The target is P17.

Target sequence: MSELPSYVEVLVEGYGEEFDPSIEITEMERGFAKQRVKNTFVTMKLNLKLLIRGKANVDAFDEWYFNDIKRIGFFTMRHPRKGQVITCRFFEAKLGPIVMVQPGFASVTRDCTVEYIRQ

Starting binder sequence: ETLIFNIINGSFKPKERRGTLMLLAEDGEPFAAELSPIPDSPDRYRARVLDQDNDERLGTARFVGDRLIVELN

Computed backbone of the complex, before any changes:
């Protein structure tokens, strides 16, 4: 199981929690109006701002995202509020842009949303 | 090889016929999938499937009720 790299810090700024009720995936467009699928699981979403310090770590994080978890894969992290380990992935395989905190990309932030199954 | 999944969650864009899914195998193992359209096949999708160790398998997927069926390459 892959882990969120230890050099990644979850900032208090912008932190948010929400849940999705059971998701109905099949509002489908395959020649009929829709097909409804009922999920029995509840997913939680965390809105995060990640701080990554050091140019080498910024590059390593890109390698981890693309090569280790392959954008859509699972990883573990510590829940920022609850402290327990959760298994999550990036919502819609989206990782926010690099935002420079210091010149030369010595420290950056990246916004993201992660989702996990409520225990 | 054919895998059968319960769909737990996902973000699927019907107009684009693509999205990401969170799946649960019959034995409870979680999987991640990314679906994309196959030309001339409105009911089938190209599938990229990752197990919990993110080992990637490629295949063809279709929806059957509340399940996803994937035929691996």
């Amino acid at each position: 199981m892959s882990e969120l790299p230890s050099y990644v810090e979850v900032l208090v700024e912008g932190y948010g929690e929400e849940f999705d009720p059971s998701i109905e995936i099949t509002e489908m467009e395959r020649g009929f109006a829709k097909q409804r699928v009922k999920n029995t699981f509840v997913t939680m979403k965390l809105n995060l701002k990640l701080l990554i310090r050091g140019k080498a770590n910024v590059d390593a994080f890109d390698e981890w995202y693309f090569n280790d978890i392959k954008r859509i894969g699972f990883f573990t992290m510590r829940h920022p509020r609850k402290g327990q380990v959760i298994t999550c992935r990036f919502f819609e395989a989206k990782l926010g842009p690099i935002v420079m905190v210091q010149p030369g990309f010595a420290s950056v932030t990246r916004d993201c949303t992660v989702e996990y199954i409520r225990q | 090889e054919t895998l059968i999944f319960n769909i737990i969650n996902g973000s699927f864009k019907p107009k684009e016929r693509r999205g990401t899914l969170m799946l649960l195998a019959e034995d409870g193992e979680p999987f991640a999938a990314e679906l994309s359209p196959i030309p001339d096949s409105p009911d089938r999708y190209r599938a990229r499937v990752l197990d919990q160790d993110n080992d990637e398998r490629l295949g063809t997927a279709r929806f059957v009720g509340d399940r996803l069926i994937v035929e691996l390459n």

All structures and effects described here come from computation, and none has been measured experimentally.

## Variant 1

I8F, R48V and E56I together are predicted to weaken binding, and the variant cannot be placed reliably. In the reference, the starting binder, Ile8 rests against target Phe41 and Ile117, Arg48 hydrogen-bonds to the target's Lys70 backbone, and Glu56 touches that lysine. Valine cannot supply Arg48's bond, which may contribute.

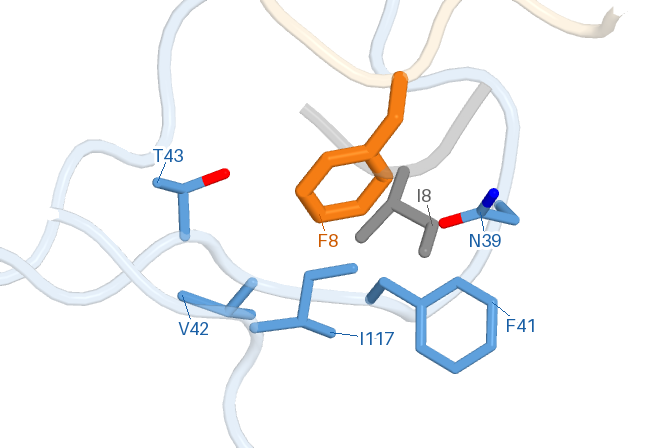
I8F near target Phe41, Thr43 and Ile117, with the old side chain gray, the new one orange and target residues blue. In every panel, a dashed line is a polar contact in that particular model; the text counts only contacts that most of the models share.

## Variant 2

With L50I and N54D, the modelled interface deteriorates sharply and the pose is uncertain. Binder Leu50 normally lies against target Lys70 and Ile72, while binder Asn54 hydrogen-bonds to the target's Phe74 backbone. Aspartate lacks the amide hydrogen-bond donor, and isoleucine branches earlier than leucine; either could disturb this patch.

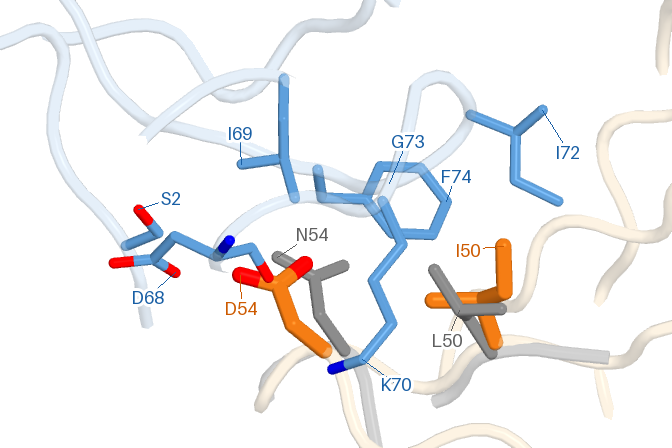
N54D and L50I laid onto the reference pose, near target Lys70, Ile72 and Phe74.

## Variant 3

T20R, F31H and E56F are predicted to be highly damaging, leaving no dependable pose. The binder's Thr20 only grazes target Ile72, Arg89, Glu92 and Ala93, and its Phe31 only brushes target Phe74. Arg20 might crowd or repel target Arg89, though the lost glutamate beside target Lys70 could also matter.

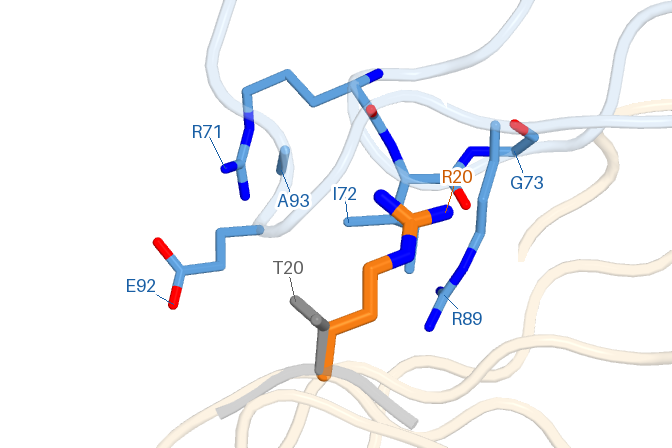
T20R laid onto the reference pose, near target Ile72, Arg89 and Glu92.

## Variant 4

Predicted binding is much weaker with L24V, A32Q and D43F, and the binder's placement is unresolved. In the reference, Leu24 meets target Phe41, Ala32 fits against target Ile72 and Phe74, and Asp43 makes no lasting contact. Valine may fall short, while glutamine may be too large and polar for its hydrophobic surroundings.

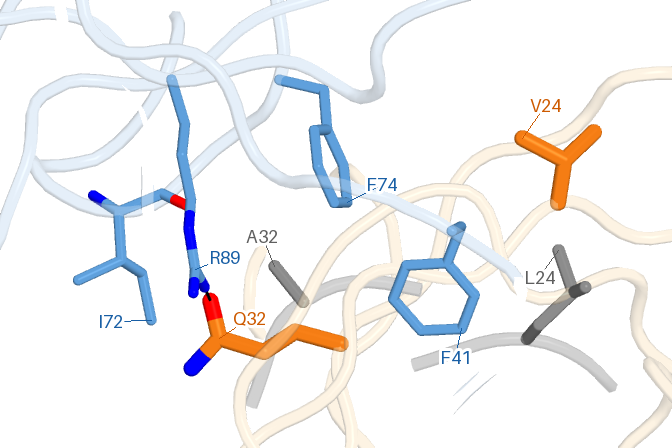
A32Q and L24V near target Phe41, Ile72 and Phe74.

## Variant 5

The combination F12L, E34Q and L50I is far inferior by the score, with no trustworthy pose. Neutral glutamine cannot preserve binder Glu34's salt bridge to target Arg71. Binder Phe12 merely skims target Ile25, and L50I recurs from variant 2, so the charge is only one suspect.

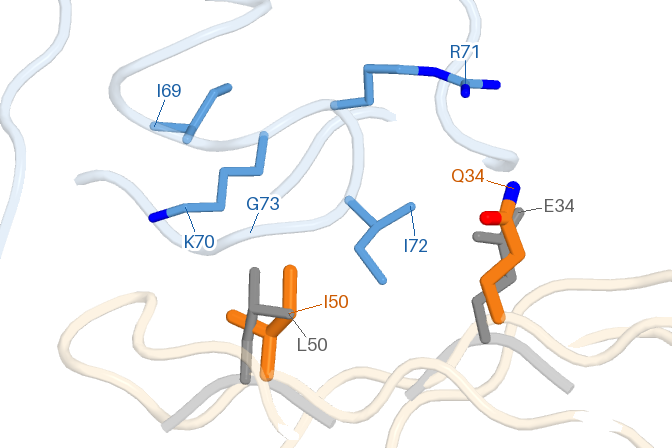
L50I and E34Q near target Lys70, Arg71 and Ile72.

## Variant 6

I8V, S11Q and M22Q are predicted to weaken binding greatly, and the pose is in doubt. Binder Met22 spans target Phe74, Arg89, Glu115 and Ile117, and polar glutamine may replace its greasy side chain poorly. The other substitutions shorten the residue facing target Phe41 and lengthen the one facing target Glu92.

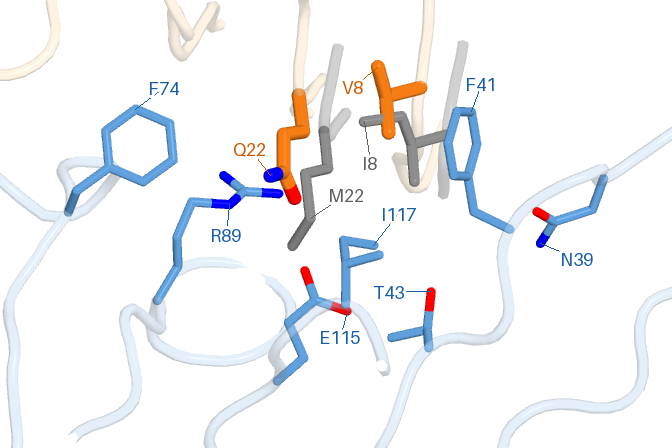
M22Q and I8V near target Phe41, Phe74, Arg89 and Ile117.

## Variant 7

The modelled interface deteriorates badly with S11K, L24F and P30H, giving no credible arrangement. The original binder residues touch target Glu92, Phe41 and Phe74, respectively. Lysine could complement the glutamate, but all the replacements are bulkier, so crowding is plausible.

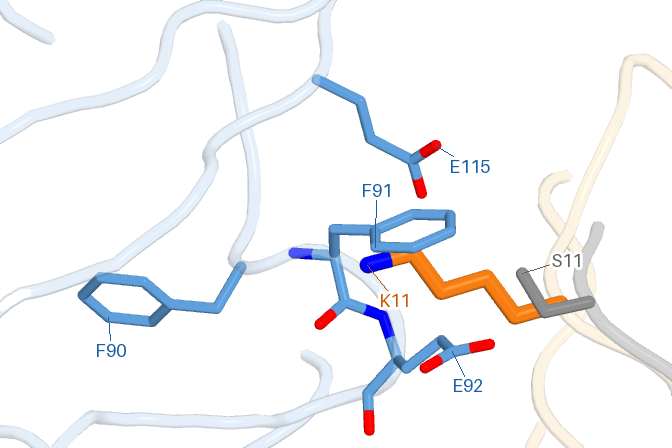
S11K laid onto the reference pose, near target Phe91 and Glu92.

## Variant 8

I8M and F31M are predicted to be tolerated, with little net change, and the reference stays. Binder Met8 retains the contacts with target Phe41 and Ile117, and binder Met31 still only brushes target Phe74. Flexible, hydrophobic methionine seems an adequate stand-in, although binder Pro14 loses touch with target Glu27.

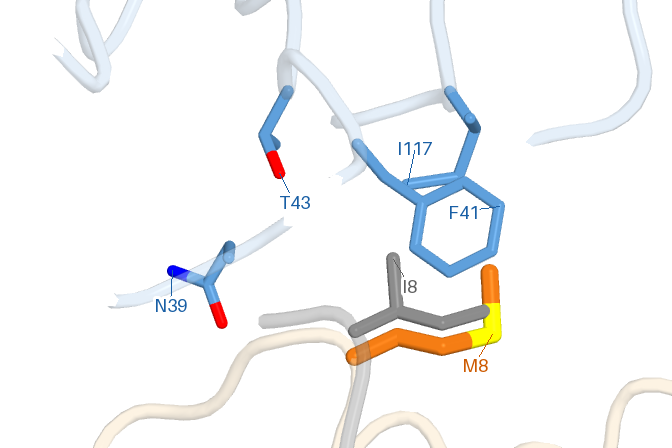
I8M near target Phe41 and Ile117.

## Variant 9

Predicted binding is weaker with F12W and E56H, and the pose is unreliable. Tryptophan enlarges a binder residue that scarcely reaches target Ile25, while histidine removes a negative charge beside target Lys70. Neither can be singled out.

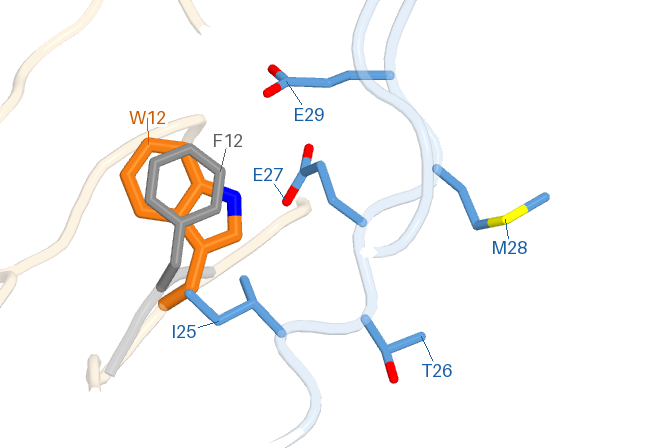
F12W near target Ile25, Glu27 and Met28.

## Variant 10

F31M with E34D is inferior by the score. Binder Asp34 keeps both the salt bridge to target Arg71 and the contact with target Ile72. F31M and the loss of binder Pro14's contact with target Glu27 also occur in the neutral variant 8, so the shorter acid is the likelier cause, though its contacts do not show why.

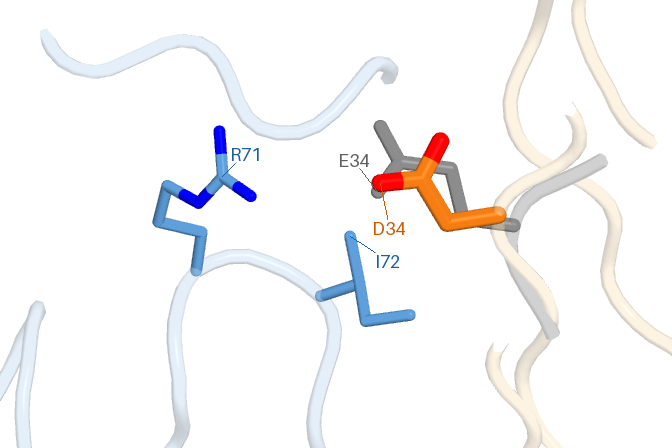
E34D near target Arg71 and Ile72.

## Variant 11

L21Q, E34K and E56M are predicted to be severely damaging, with no convincing pose. Lys34 turns the binder's attraction to target Arg71 into likely repulsion, and Met56 removes another acid near target Lys70. Binder Leu21 bonds to target Arg89 through its backbone, which glutamine could in principle preserve.

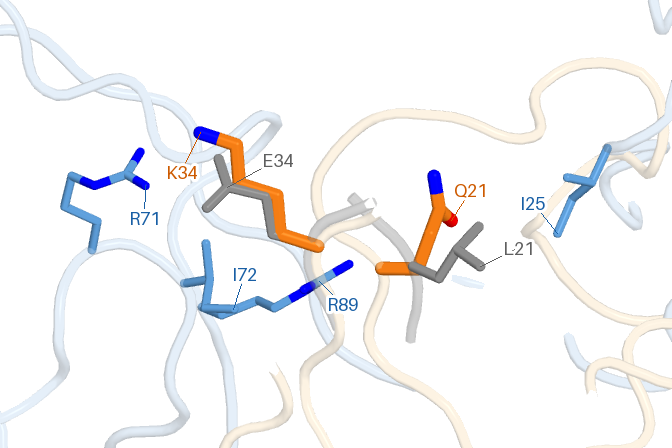
E34K and L21Q laid onto the reference pose, near target Arg71, Ile72 and Arg89.

## Variant 12

L23M and P30L are predicted to strengthen binding, and both enter the reference. Binder Leu30 meets target Phe74 as proline did, while binder residue 23 has no persistent contact before or after. Leucine may cover the aromatic ring better or suit the strand better, but its effect is not isolated. Binder Pro14's contact with target Glu27 disappears, suggesting it is dispensable.

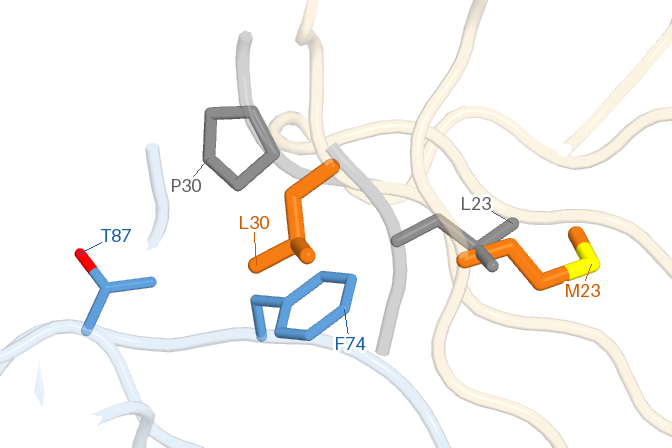
P30L and L23M, with target Phe74 and Thr87.

## Variant 13

With E34D and E56M, the modelled interface deteriorates. Binder Asp34 still pairs with target Arg71 but no longer reaches target Ile72, and binder Arg48 loses its bond to the target's Lys70 backbone. Binder Met56 still touches that lysine. Alongside variant 10, this suggests glutamate's extra length matters.

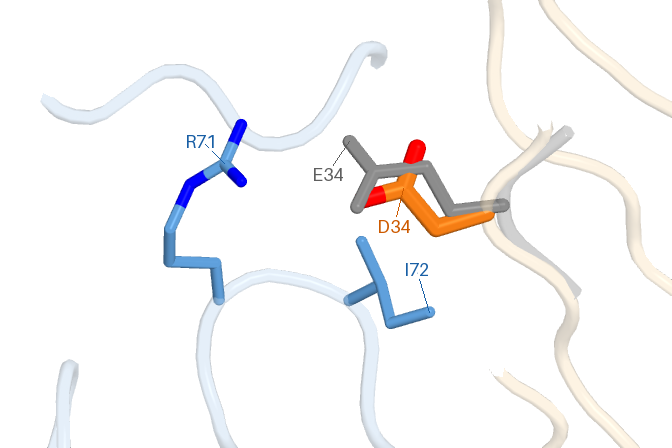
E34D beside target Arg71 and Ile72.

## Variant 14

Predicted binding is far weaker with I8K, L21Y and A32M, and no pose is well supported. Like glutamine earlier, methionine may overfill binder Ala32's space against target Ile72 and Phe74. The accompanying changes near target Phe41 and Arg89 prevent a firm attribution.

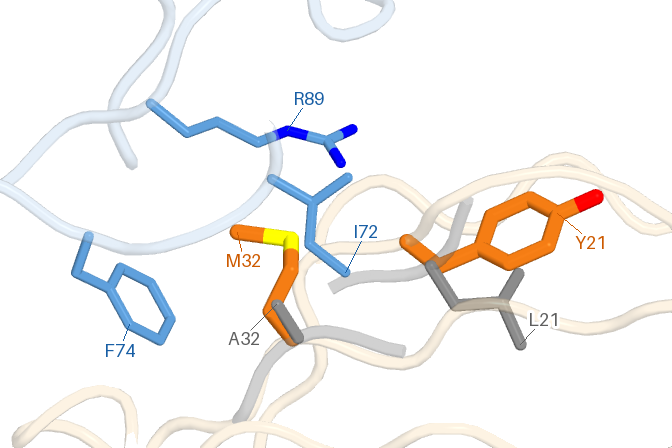
A32M and L21Y near target Ile72, Phe74 and Arg89.

## Variant 15

I4V, I8R and E16K are predicted to be advantageous and are carried forward. Binder Arg8 keeps target Phe41 and Ile117 and also reaches target Ile23, perhaps using its long aliphatic stem. The other substituted positions have no stable target contact. As the pose shifts, binder Thr20 gains a hydrogen bond to target Arg89 and contact with target Glu92. Binder Asn9 loses its bond to target Thr43, and binder Glu56 leaves target Lys70. The benefit may reflect this overall reseating.

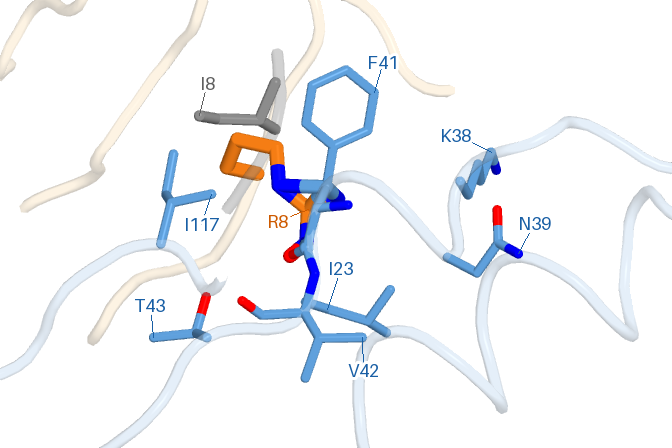
I8R near target Ile23, Phe41 and Ile117.

## Variant 16

The modelled interface improves with E29R, F31Y and R67N, which all join the reference. Binder positions 29 and 67 make no sustained target contact before or after, and binder Tyr31 skims target Phe74 as phenylalanine did. The pose moves again, but the contacts do not explain the gain.

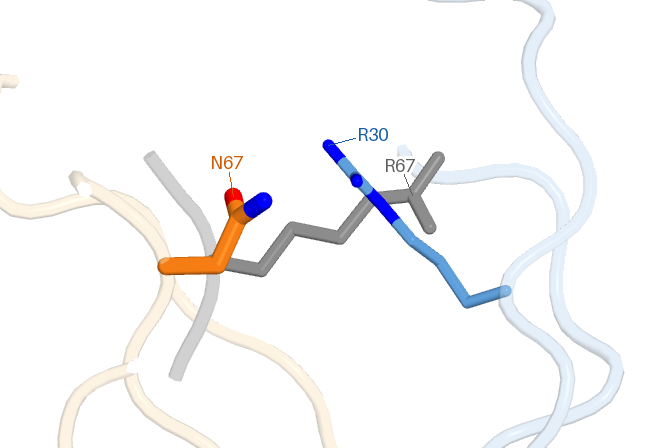
R67N with the old binder laid onto the new pose, and target Arg30.

## Variant 17

L3I, L21Y and Y31F are predicted to be strongly damaging. Binder position 3 remains off the interface, while positions 21 and 31 still only graze target Arg89 and Phe74, respectively. The pose shifts: binder Gln52 gains target Phe74, but target Glu92 loses both its contact with binder Ser11 and its salt bridge with binder Lys13. Those losses may explain the decline.

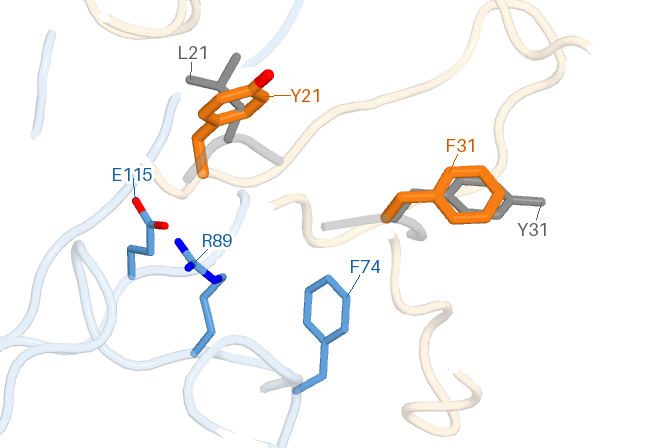
L21Y and Y31F near target Phe74, Arg89 and Glu115.

## The resulting design

Variant 16 is best overall, far superior to the start by the score, with a confidently predicted interface. It carries I4V, I8R, E16K, L23M, E29R, P30L, F31Y and R67N.

Final binder sequence: ETLVFNIRNGSFKPKKRRGTLMMLAEDGRLYAAELSPIPDSPDRYRARVLDQDNDERLGTARFVGDNLIVELN

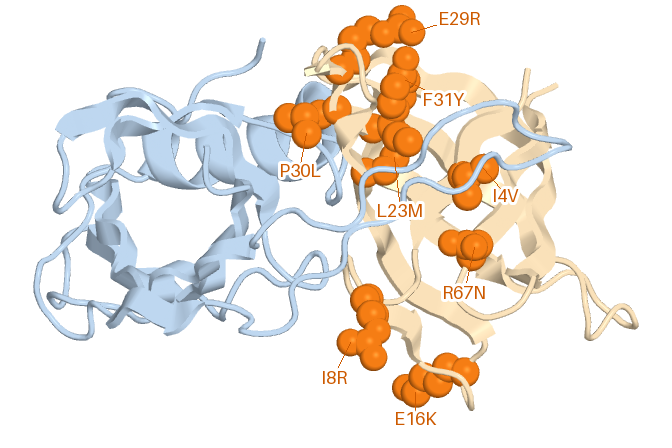
The final complex, with the target pale blue, the binder pale orange and side chains that differ from the start as orange spheres.

## What the predictions favor

The predictions favor hydrophobic cover for target Ile72, Phe74, Phe41 and Ile117, supplied by binder Met22, Leu24, Leu30, Leu50 and a small Ala32. Binder position 8 appears more permissive: methionine and arginine both occur in acceptable variants, and Arg8 is not among the main final contacts.

Around these, the favored design has a full-length acid, binder Glu34, for target Arg71, and hydrogen-bond donors, binder Arg48 and Asn54, for the target backbone at Lys70 and Phe74. Binder Thr20 bonds to target Arg89, while binder Ser11 and positively charged Lys13 engage target Glu92.

The predictions argue against shortening, neutralizing or reversing binder Glu34, enlarging Ala32, making Met22 polar, or introducing Tyr21 or Ile50. Replacing binder Glu56 also accompanies only inferior variants. Every variant combines substitutions, so these preferences remain inferences.